# Editing a nanobody against a cyanobacterial DOMON-like domain-containing protein

Target sequence: MSIDFKLIPFGADRPIPDIEIVGKIDRCQNHLSLQYQLLGDLEKIAIPAPSDSPKRQDELWRKTCFEWFVSIPNEPQYWEFNCSPSGDWNVYHFEDYRHKMQTESTLTELPFTIDRDDDRFALSVKLNLDRLKLGDRPLDLAITAVIQNIDETVTYWALTHTGDRPDFHRRDSFILAIDQ

Starting nanobody, numbered sequentially along the chain: QVQLQESGGGLVQAGGSLRLSCAASGRTSSLFEMGWFRQAPGKEREFVATIMWIDGVPYYTDSVKGRFTISRDNAKNTVYLQMNSLKPDDTAVYYCAASRPPGALNPDNTENIYWGQGTQVTVSS

Co-folded model of the target and the binder:
């Protein structure tokens, strides 16, 4: 099952960079594949440089960061995944909306690859859903990105925005159904 | 830990102005969003205004747009709420709030929010 997507910026009283964020998500049994493509005027975007030693890191969303969220229909729990262009990553589990946030320690790695040209940045991540005991579950996803401009202003991108402020954790924004 | 100290509340006549201040102390380097909520008697605490720390972009609830202005002073770790054209319906306890993750500043969020003790604003007719 493969779905193309486009992210939209949260509408605010700030300049939106001249870029597009599109991608594809694919699920085959217990394997989930997600690709982001950042297209356009990338000279205006601050993209973290590759780290010599990519590792689990907190607060990656302080800079340009690709995030995605996984929930189970009719259950309050969810996971947040953070993928930095630096190679750094994290995964958190929540028992309910922003409640009981814990590092998802059952994952010790989150491999993803980066392909970059002058006007195109792509980030591809694969997840074995069995690592989280989700391989046989229907899923509701949110797909998001935090984009820092070179002037340090920040824009927030998602499949949809459902509140008065950018808040990626709102469960009513988890609109992408990826069923078995 | 982060501590928040509000000031500037009081009694004011309708049409008047007040300026609230909220100074943050403690581990403030990790804060990402600060703002103001209010609670009128018998009502739930509601969003008034927030400001993102990194770029200073404000967000307002509809009922205060054009009358209230939130601003920040990063050197002092302080946010301000300039309240103009005050109405009796603005009477409430105003609470400063701060959070580390973006978008977390929401009354439904029971964790990762720091709250002040509140300052009373009373608008008389």
């Amino acid at each position: 099952m493969s779905i193309d997507f486009k992210l939209i910026p949260f509408g605010a009283d700030r300049p939106i960079p001249d870029i597009e964020i599109v991608g594809k998500i694919d699920r085959c049994q217990n394997h989930l594949s997600l690709q982001y493509q950042l297209l356009g005027d990338l000279e205006k975007i601050a993209i973290p440089a590759p780290s010599d030693s990519p590792k689990r890191q907190d607060e990656l969303w302080r800079k340009t960061c690709f995030e995605w969220f996984v929930s189970i229909p009719n259950e309050p729990q969810y996971w947040e995944f953070n993928c930095s262009p630096s190679g750094d990553w994290n995964v958190y589990h929540f028992e309910d909306y922003r409640h009981k946030m814990q590092t998802e320690s059952t994952l010790t790695e989150l491999p993803f690859t980066i392909d970059r040209d002058d006007d195109r940045f792509a980030l591809s991540v694969k997840l074995n859903l069995d690592r989280l005991k989700l391989g046989d579950r229907p899923l509701d996803l949110a797909i998001t990105a935090v984009i820092q401009n070179i002037d340090e202003t920040v824009t927030y991108w998602a499949l949809t925005h459902t509140g008065d402020r950018p808040d990626f954790h709102r469960r009513d924004s988890f609109i992408l159904a990826i069923d078995q | 830990q982060v501590q928040l100290q509000e000031s500037g509340g009081g009694l004011v006549q309708a049409g008047g102005s007040l300026r609230l201040s909220c100074a943050a102390s403690g581990r403030t380097s990790s804060l990402f969003e600060m703002g103001w909520f209010r609670q009128a008697p018998g009502k739930e605490r509601e969003f008034v205004a927030t400001i993102m720390w990194i770029d200073g972009v404000p967000y307002y609830t509809d009922s205060v747009k054009g009358r209230f202005t939130i601003s920040r002073d990063n050197a002092k770790n302080t946010v301000y709420l300039q309240m103009n054209s005050l109405k009796p319906d603005d009477t409430a306890v105003y609470y400063c709030a701060a959070s580390r993750p973006p978008g977390a500043l929401n009354p439904d969020n029971t964790e990762n929010i720091y709250w002040g003790q509140g300052t009373q604003v009373t608008v008389s007719s």

All structures and outcomes here come from comparing computed models of the complex, not from measurement.

## D to Q at position 55, Y to N at 59, G to R at 103

In the binder's CDR2, D55 forms a salt bridge with target R14 and contacts T153 and V154, while Y59 lies against target F10, R165 and P166 and hydrogen-bonds to R14. In CDR3, the backbone of G103 bonds to target R98.

The computed result is weaker binding than the starting design, which remains the running best. The variant has no reliable docked position. Removing an acid and adding an arginine may suit this arginine-rich surface poorly, but the edits cannot be separated.

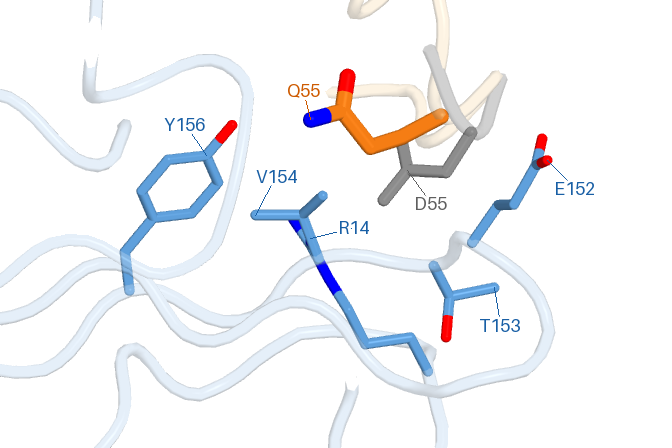
D to Q at position 55, overlaid on the earlier pose near target R14, T153 and V154, with the old side chain gray, the new one orange and target residues blue. Only one of the repeated predictions is pictured each time, with dashes for its possible hydrogen bonds; some don't hold up in repeat predictions, and the text doesn't count them.

## P to G at position 101, G to F at 103

Binder P101, in CDR3, only grazes target W61 and R98, and G103 offers just its backbone bond to R98.

With these edits, the binder is predicted to bind better, and both are carried forward. G101 makes no lasting contact. F103 keeps the backbone bond and lays its ring against target Y156, R165, P166 and D167. Filling that space is the likely gain, though glycine may also help the loop adjust.

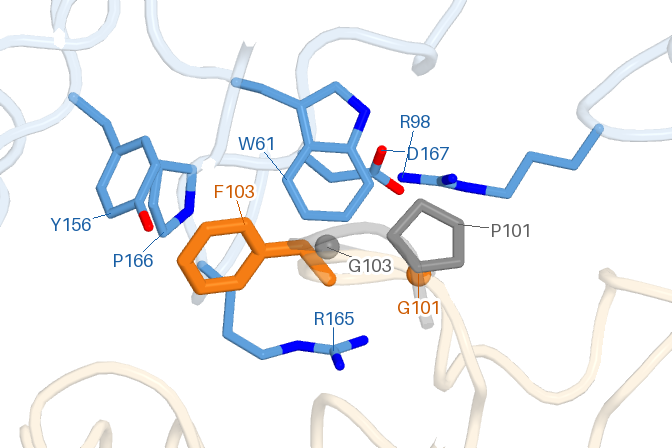
G to F at position 103 and P to G at 101, with target W61, R98, Y156 and R165 to D167.

## F to Y at position 103

This edit adds a hydroxyl to the ring that rests on target Y156 and R165 to D167.

Modelled binding shows a large loss relative to the running best, with no dependable pose, so F103 stays. Perhaps the site offers the hydroxyl little room or no good partner.

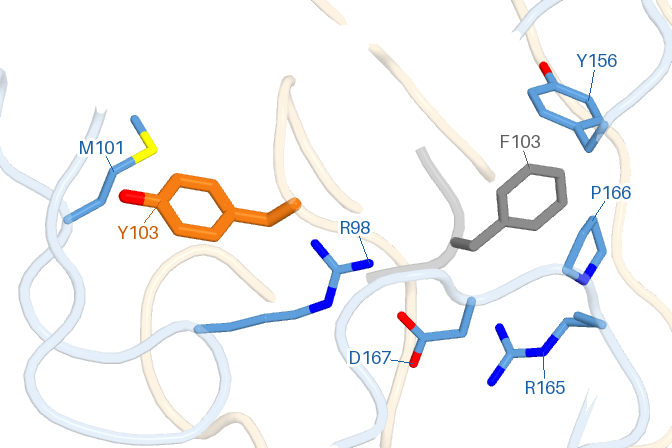
F to Y at position 103, overlaid on the earlier pose among target R98, Y156 and R165 to D167.

## V to L at position 57

Binder V57, in CDR2, rests against target R14.

My read of the prediction is a probable gain in affinity, and L57 joins the running best. Leucine touches target T153 as well as R14, and the backbone of binder P58 gains a hydrogen bond to R14. The extra reach plausibly seats this edge of CDR2 more snugly.

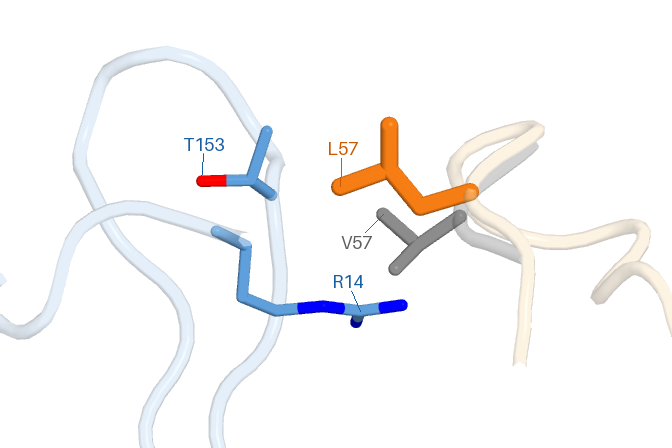
V to L at position 57, beside target R14 and T153.

## L to D at position 57, F to Y at 103

Binder L57 spans target R14 and T153, while F103 sits against target Y156 and R165 to D167.

The pair computes as weaker binding and is dropped. D57 forms a salt bridge with R14 but leaves T153. Y103 keeps most of the ring contacts, losing D167, and binder F47 comes away from target D164 and R165. Tyrosine can therefore fit in a model, but even with new salt bridges the variant falls short.

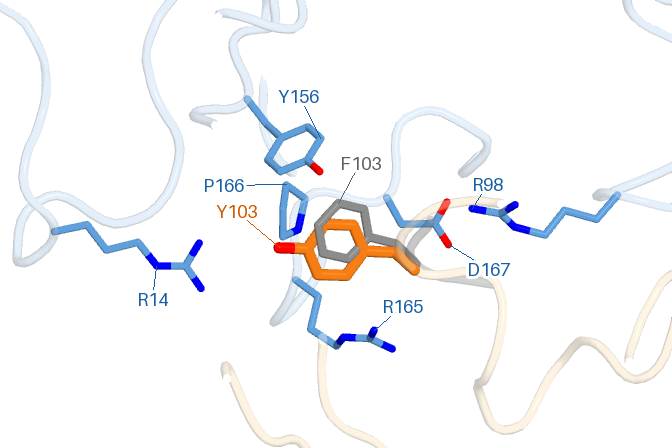
F to Y at position 103, with target R98, Y156 and R165 to D167.

## R to W at position 100, F to L at 103, L to W at 105

In CDR3, R100 brushes target W61, F103 covers the patch around target P166, and the backbone of L105 bonds to target R165.

This variant is expected to bind far worse, and it is set aside. No trustworthy pose emerges. Two tryptophans may crowd the loop just as it loses its phenyl ring, though no single edit can be blamed.

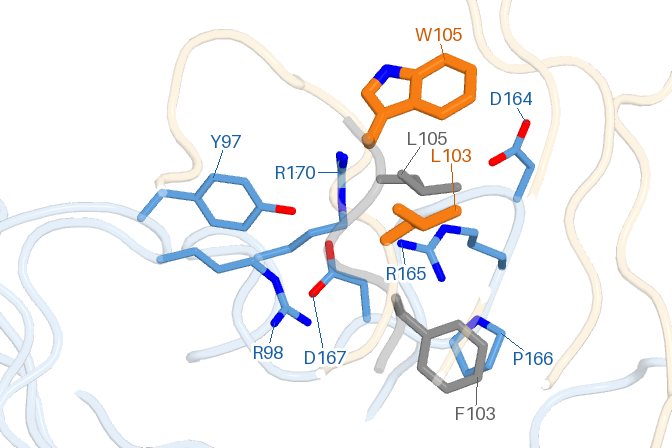
F to L at position 103 and L to W at 105, near target Y97, R98 and D164 to D167.

## Y to L at position 59

Binder Y59 now contacts target F10, A12, R14, R165 and P166, and hydrogen-bonds to R14.

Predicted binding falls below the running best, so tyrosine stays. Leucine reaches only F10 and R165, and the hydrogen bonds from binder P58 to target R14 and binder T61 to target D164 disappear. Hydrophobicity alone seems insufficient where a broad, flat ring can span the site.

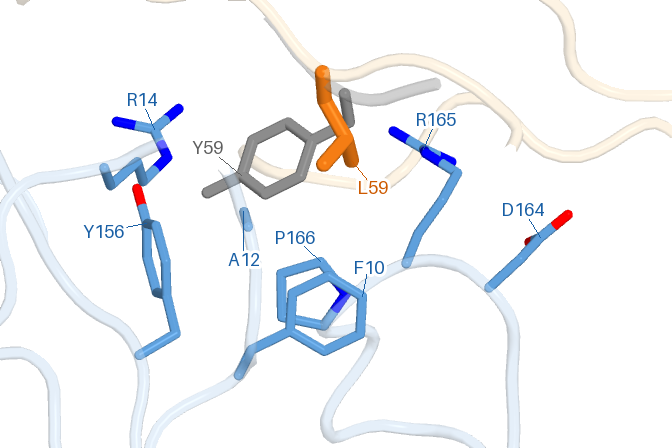
Y to L at position 59, with target F10, A12, R14, R165 and P166.

## L to H at position 57, A to V at 104

Binder L57 lies on target R14 and T153, and A104, in CDR3, sits against target R98.

I read this as a probable loss in modelled affinity, and neither edit is kept. H57 touches R14 alone, binder P58 loses its bond to that arginine, and V104 hardly meets R98. The branched valine may fit less closely than alanine, but either edit could be responsible.

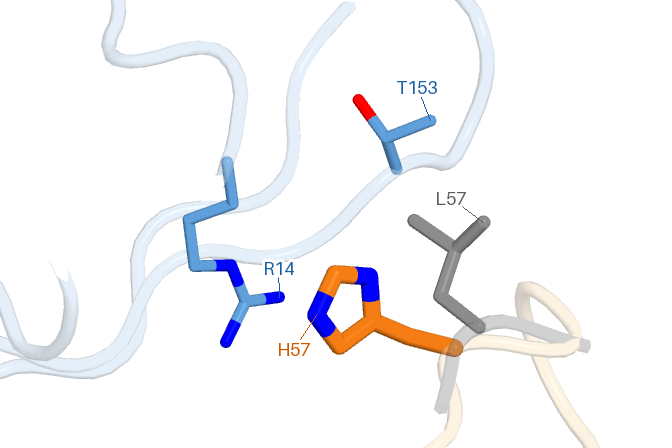
L to H at position 57, beside target R14 and T153.

## N to G at position 106

Binder N106, in CDR3, leans on target Y97 and hydrogen-bonds to it.

Computed binding is essentially unaltered, and the running best keeps N106. Glycine has no persistent target contact, which suggests that the bond to Y97 contributes little overall, or that added flexibility offsets its loss.

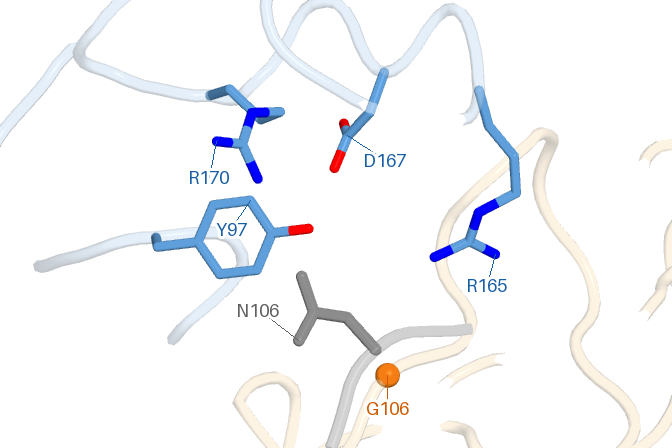
N to G at position 106, near target Y97, R165, D167 and R170.

## N to Y at position 106

Here an aromatic ring replaces the small amide touching target Y97.

The binder is predicted to bind far worse, with no convincing placement, and the edit is discarded. Since removing the side chain is tolerated, the likely trouble is what tyrosine adds: more bulk than this part of the loop can accommodate.

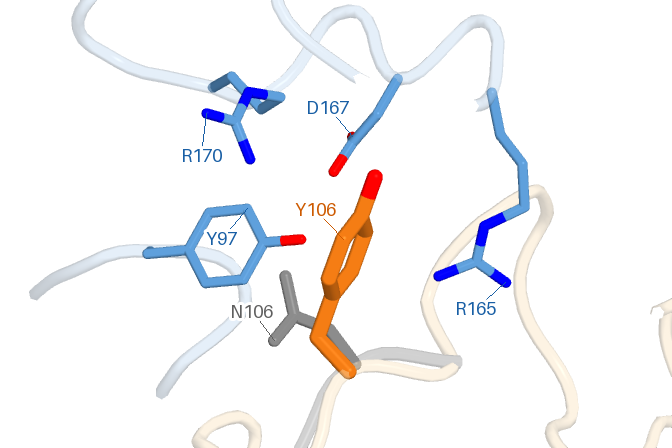
N to Y at position 106, near target Y97, R165, D167 and R170.

## I to N at position 54, E to D at 111

Binder I54, in CDR2, contacts target R62 and V154. E111, in CDR3, rests on target H99 and hydrogen-bonds to it and to the backbone of K100.

The modelled result is a gain over the running best, and both edits go forward. N54 only skims target V154 and Y156, while D111 keeps the glutamate's contacts. Those contacts don't explain the gain, although a shorter acid might hold the same bonds with less motion to freeze.

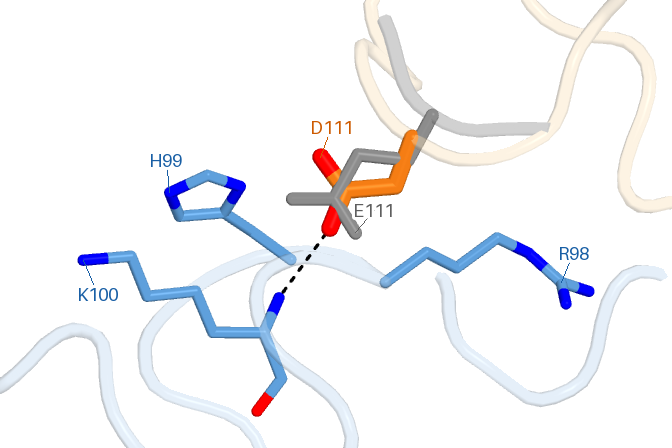
E to D at position 111, with target R98, H99 and K100.

## N to T at position 106

This edit puts a branched, hydroxyl-bearing side chain in place of the amide bonded to target Y97.

My reading is a probable drop in predicted affinity, so N106 remains. Threonine still touches and bonds to Y97, leaving the contacts no guide. Asparagine and glycine both tolerate backbone angles that β-branched residues resist, so loop shape may be the issue.

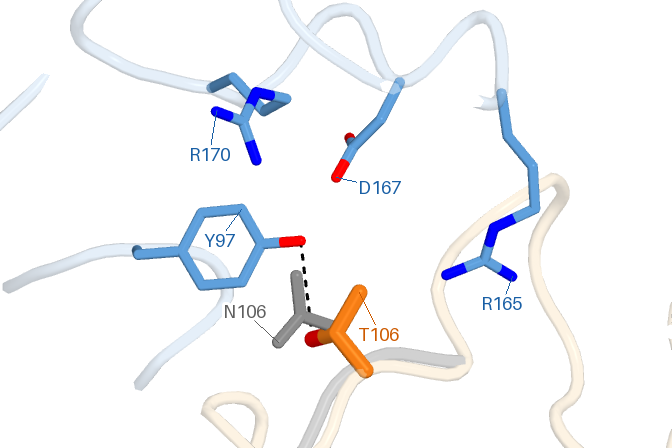
N to T at position 106, near target Y97, R165, D167 and R170.

## F to P at position 32, L to V at 57

Binder F32, in CDR1, lies against target W61 and R62 in a helix, and L57 touches target R14 and T153.

Binding computes as weaker, and the running best stands. P32 keeps only W61, and V57 only R14. Valine has already fared worse than leucine here, so proline's own cost is uncertain.

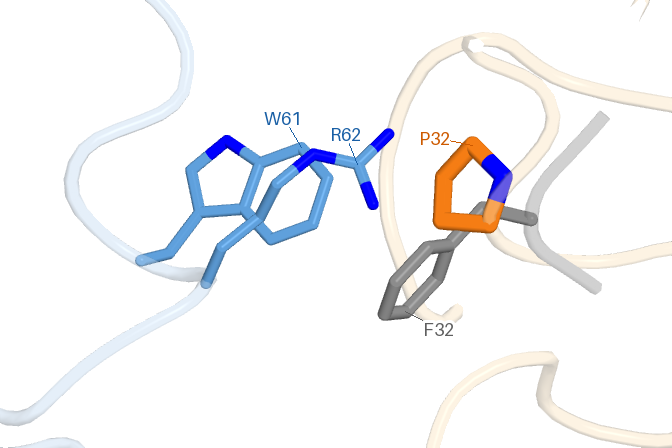
F to P at position 32, against target W61 and R62.

## P to R at position 58, G to A at 101, N to I at 106

Binder P58 and G101 make only glancing contact with target R14 and W61, respectively, while N106 bonds to target Y97.

This combination is expected to bind far worse and is not retained. R58 finds no stable partner, A101 still just brushes W61, and I106 touches target Y97 and R98 without the hydrogen bond. Binder Y59 loses R14, and binder D62 sits close to the like-charged target D164. Another β-branched residue at 106 is a plausible culprit, as is a positive charge near R14.

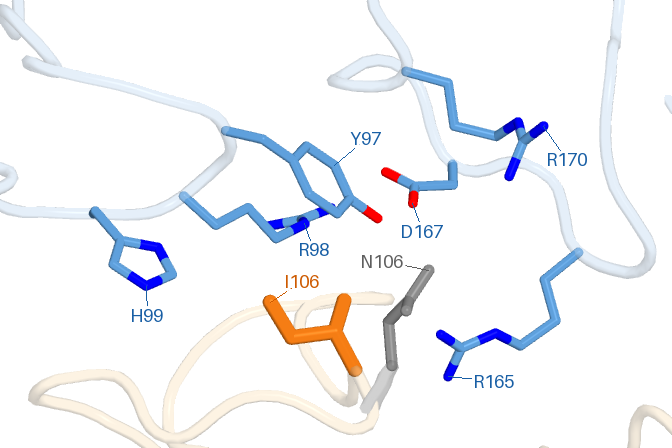
N to I at position 106, with target Y97, R98, R165 and D167.

## F to N at position 103, N to W at 109

Binder F103 lies on target Y156 and R165 to D167, and N109, also in CDR3, touches target Y97 and R98.

Predicted binding drops far below the running best, which is unchanged. The model cannot place the variant with confidence. Losing the phenyl ring fits the earlier results at 103, but the bulky tryptophan could contribute too.

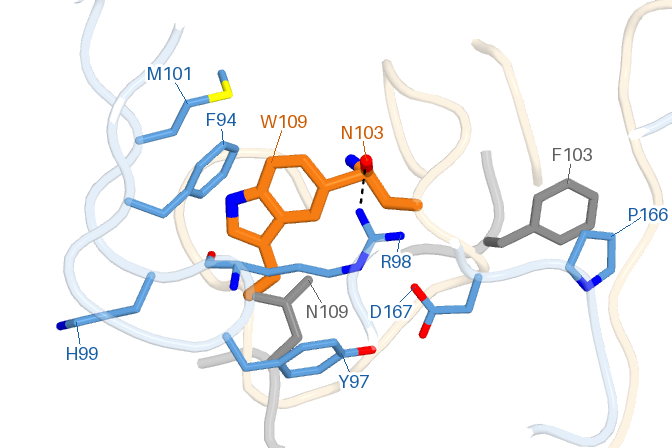
F to N at position 103 and N to W at 109, near target Y97, R98, P166 and D167.

## S to G at position 30, L to Q at 57, G to H at 101

Binder S30, in CDR1, has no consistent contact at this stage. L57 rests on target R14 and T153, and G101 grazes target W61.

I take the prediction as a probable gain in affinity, and all three edits are carried forward. The G30 backbone bonds to target R62, Q57 hydrogen-bonds to R14, and H101 reaches target M101. Binder Y59 gives up its bond to R14, and binder T61 its bond to target D164. The new contacts apparently outweigh these losses, though the credit cannot be divided.

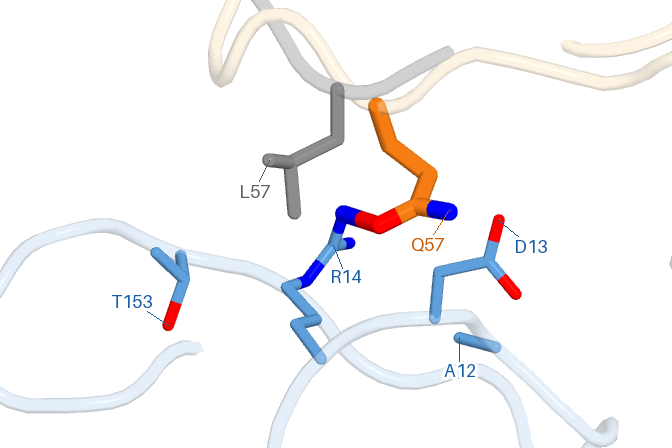
L to Q at position 57, with target A12, D13, R14 and T153.

## Y to V at position 59

Binder Y59 still covers target F10, R165 and P166.

Computed binding is much weaker, so tyrosine is retained. Valine touches only R165, and binder D108 loses contact with target Y97. Because Y59 no longer bonds to R14 in the running best, this points to the ring's packing as its main contribution.

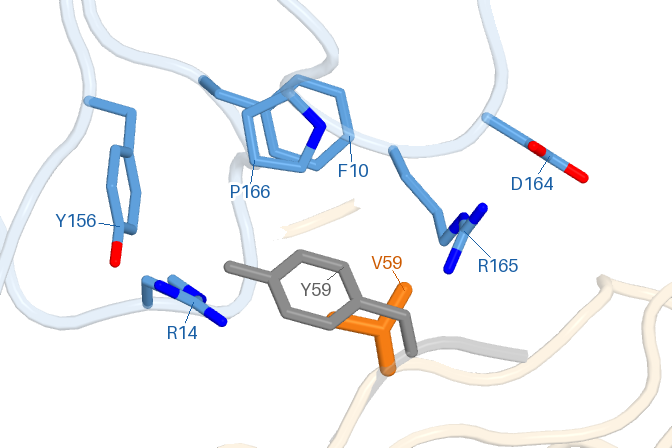
Y to V at position 59, with target F10, R165 and P166.

## Y to Q at position 59, H to K at 101, D to H at 111

Binder Y59 contacts target F10, R165 and P166, H101 touches target M101, and D111 bonds to target H99 and the K100 backbone.

The variant is predicted to bind far worse and is dropped. K101 gains a salt bridge with target E80 and contacts with W61 and H169. However, Q59 holds only R165, H111 touches H99 without the hydrogen bonds, and binder D55 leaves target T153 and V154. These losses probably swamp anything lysine offers.

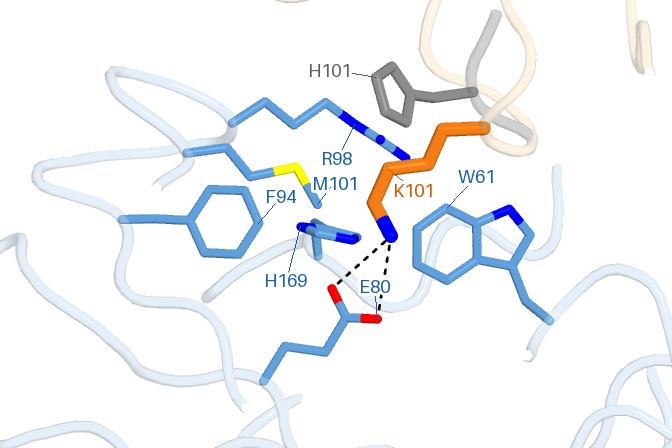
H to K at position 101, with target W61, E80, M101 and H169.

## The best design and what this target wants

The best design overall carries G30, N54, Q57, H101, F103 and D111. It is predicted to bind far better than the start, with a confidently modelled interface.

Final sequence: QVQLQESGGGLVQAGGSLRLSCAASGRTSGLFEMGWFRQAPGKEREFVATIMWNDGQPYYTDSVKGRFTISRDNAKNTVYLQMNSLKPDDTAVYYCAASRHPFALNPDNTDNIYWGQGTQVTVSS

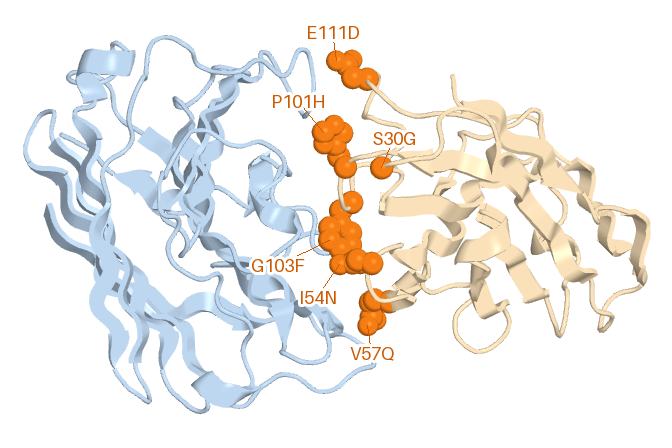
The final complex, with the target pale blue, the binder pale orange and side chains that differ from the start as orange spheres.

The predictions favor two aromatic rings around the target's R165 and P166: tyrosine at binder position 59, reaching target F10, and phenylalanine at 103, reaching target Y156. Every replacement of either fares worse, including the isolated edits to leucine or valine at 59 and to tyrosine at 103.

Around them, the favored design holds target R98 and R165 through the CDR3 backbone, with a small alanine at 104 and an acid at 111 bonding to target H99 and K100. Binder F32 covers target W61 and R62, D55 meets the strand at target T153 and V154, and E33 pairs with target R165, though none is tested alone. Beside target R14, position 57 does better with leucine than valine, and glutamine works in combination.

The models favor asparagine or glycine at 106 over aromatic or β-branched side chains. They also argue, less directly, against crowding CDR3 with tryptophans or giving up ring packing in return for a salt bridge.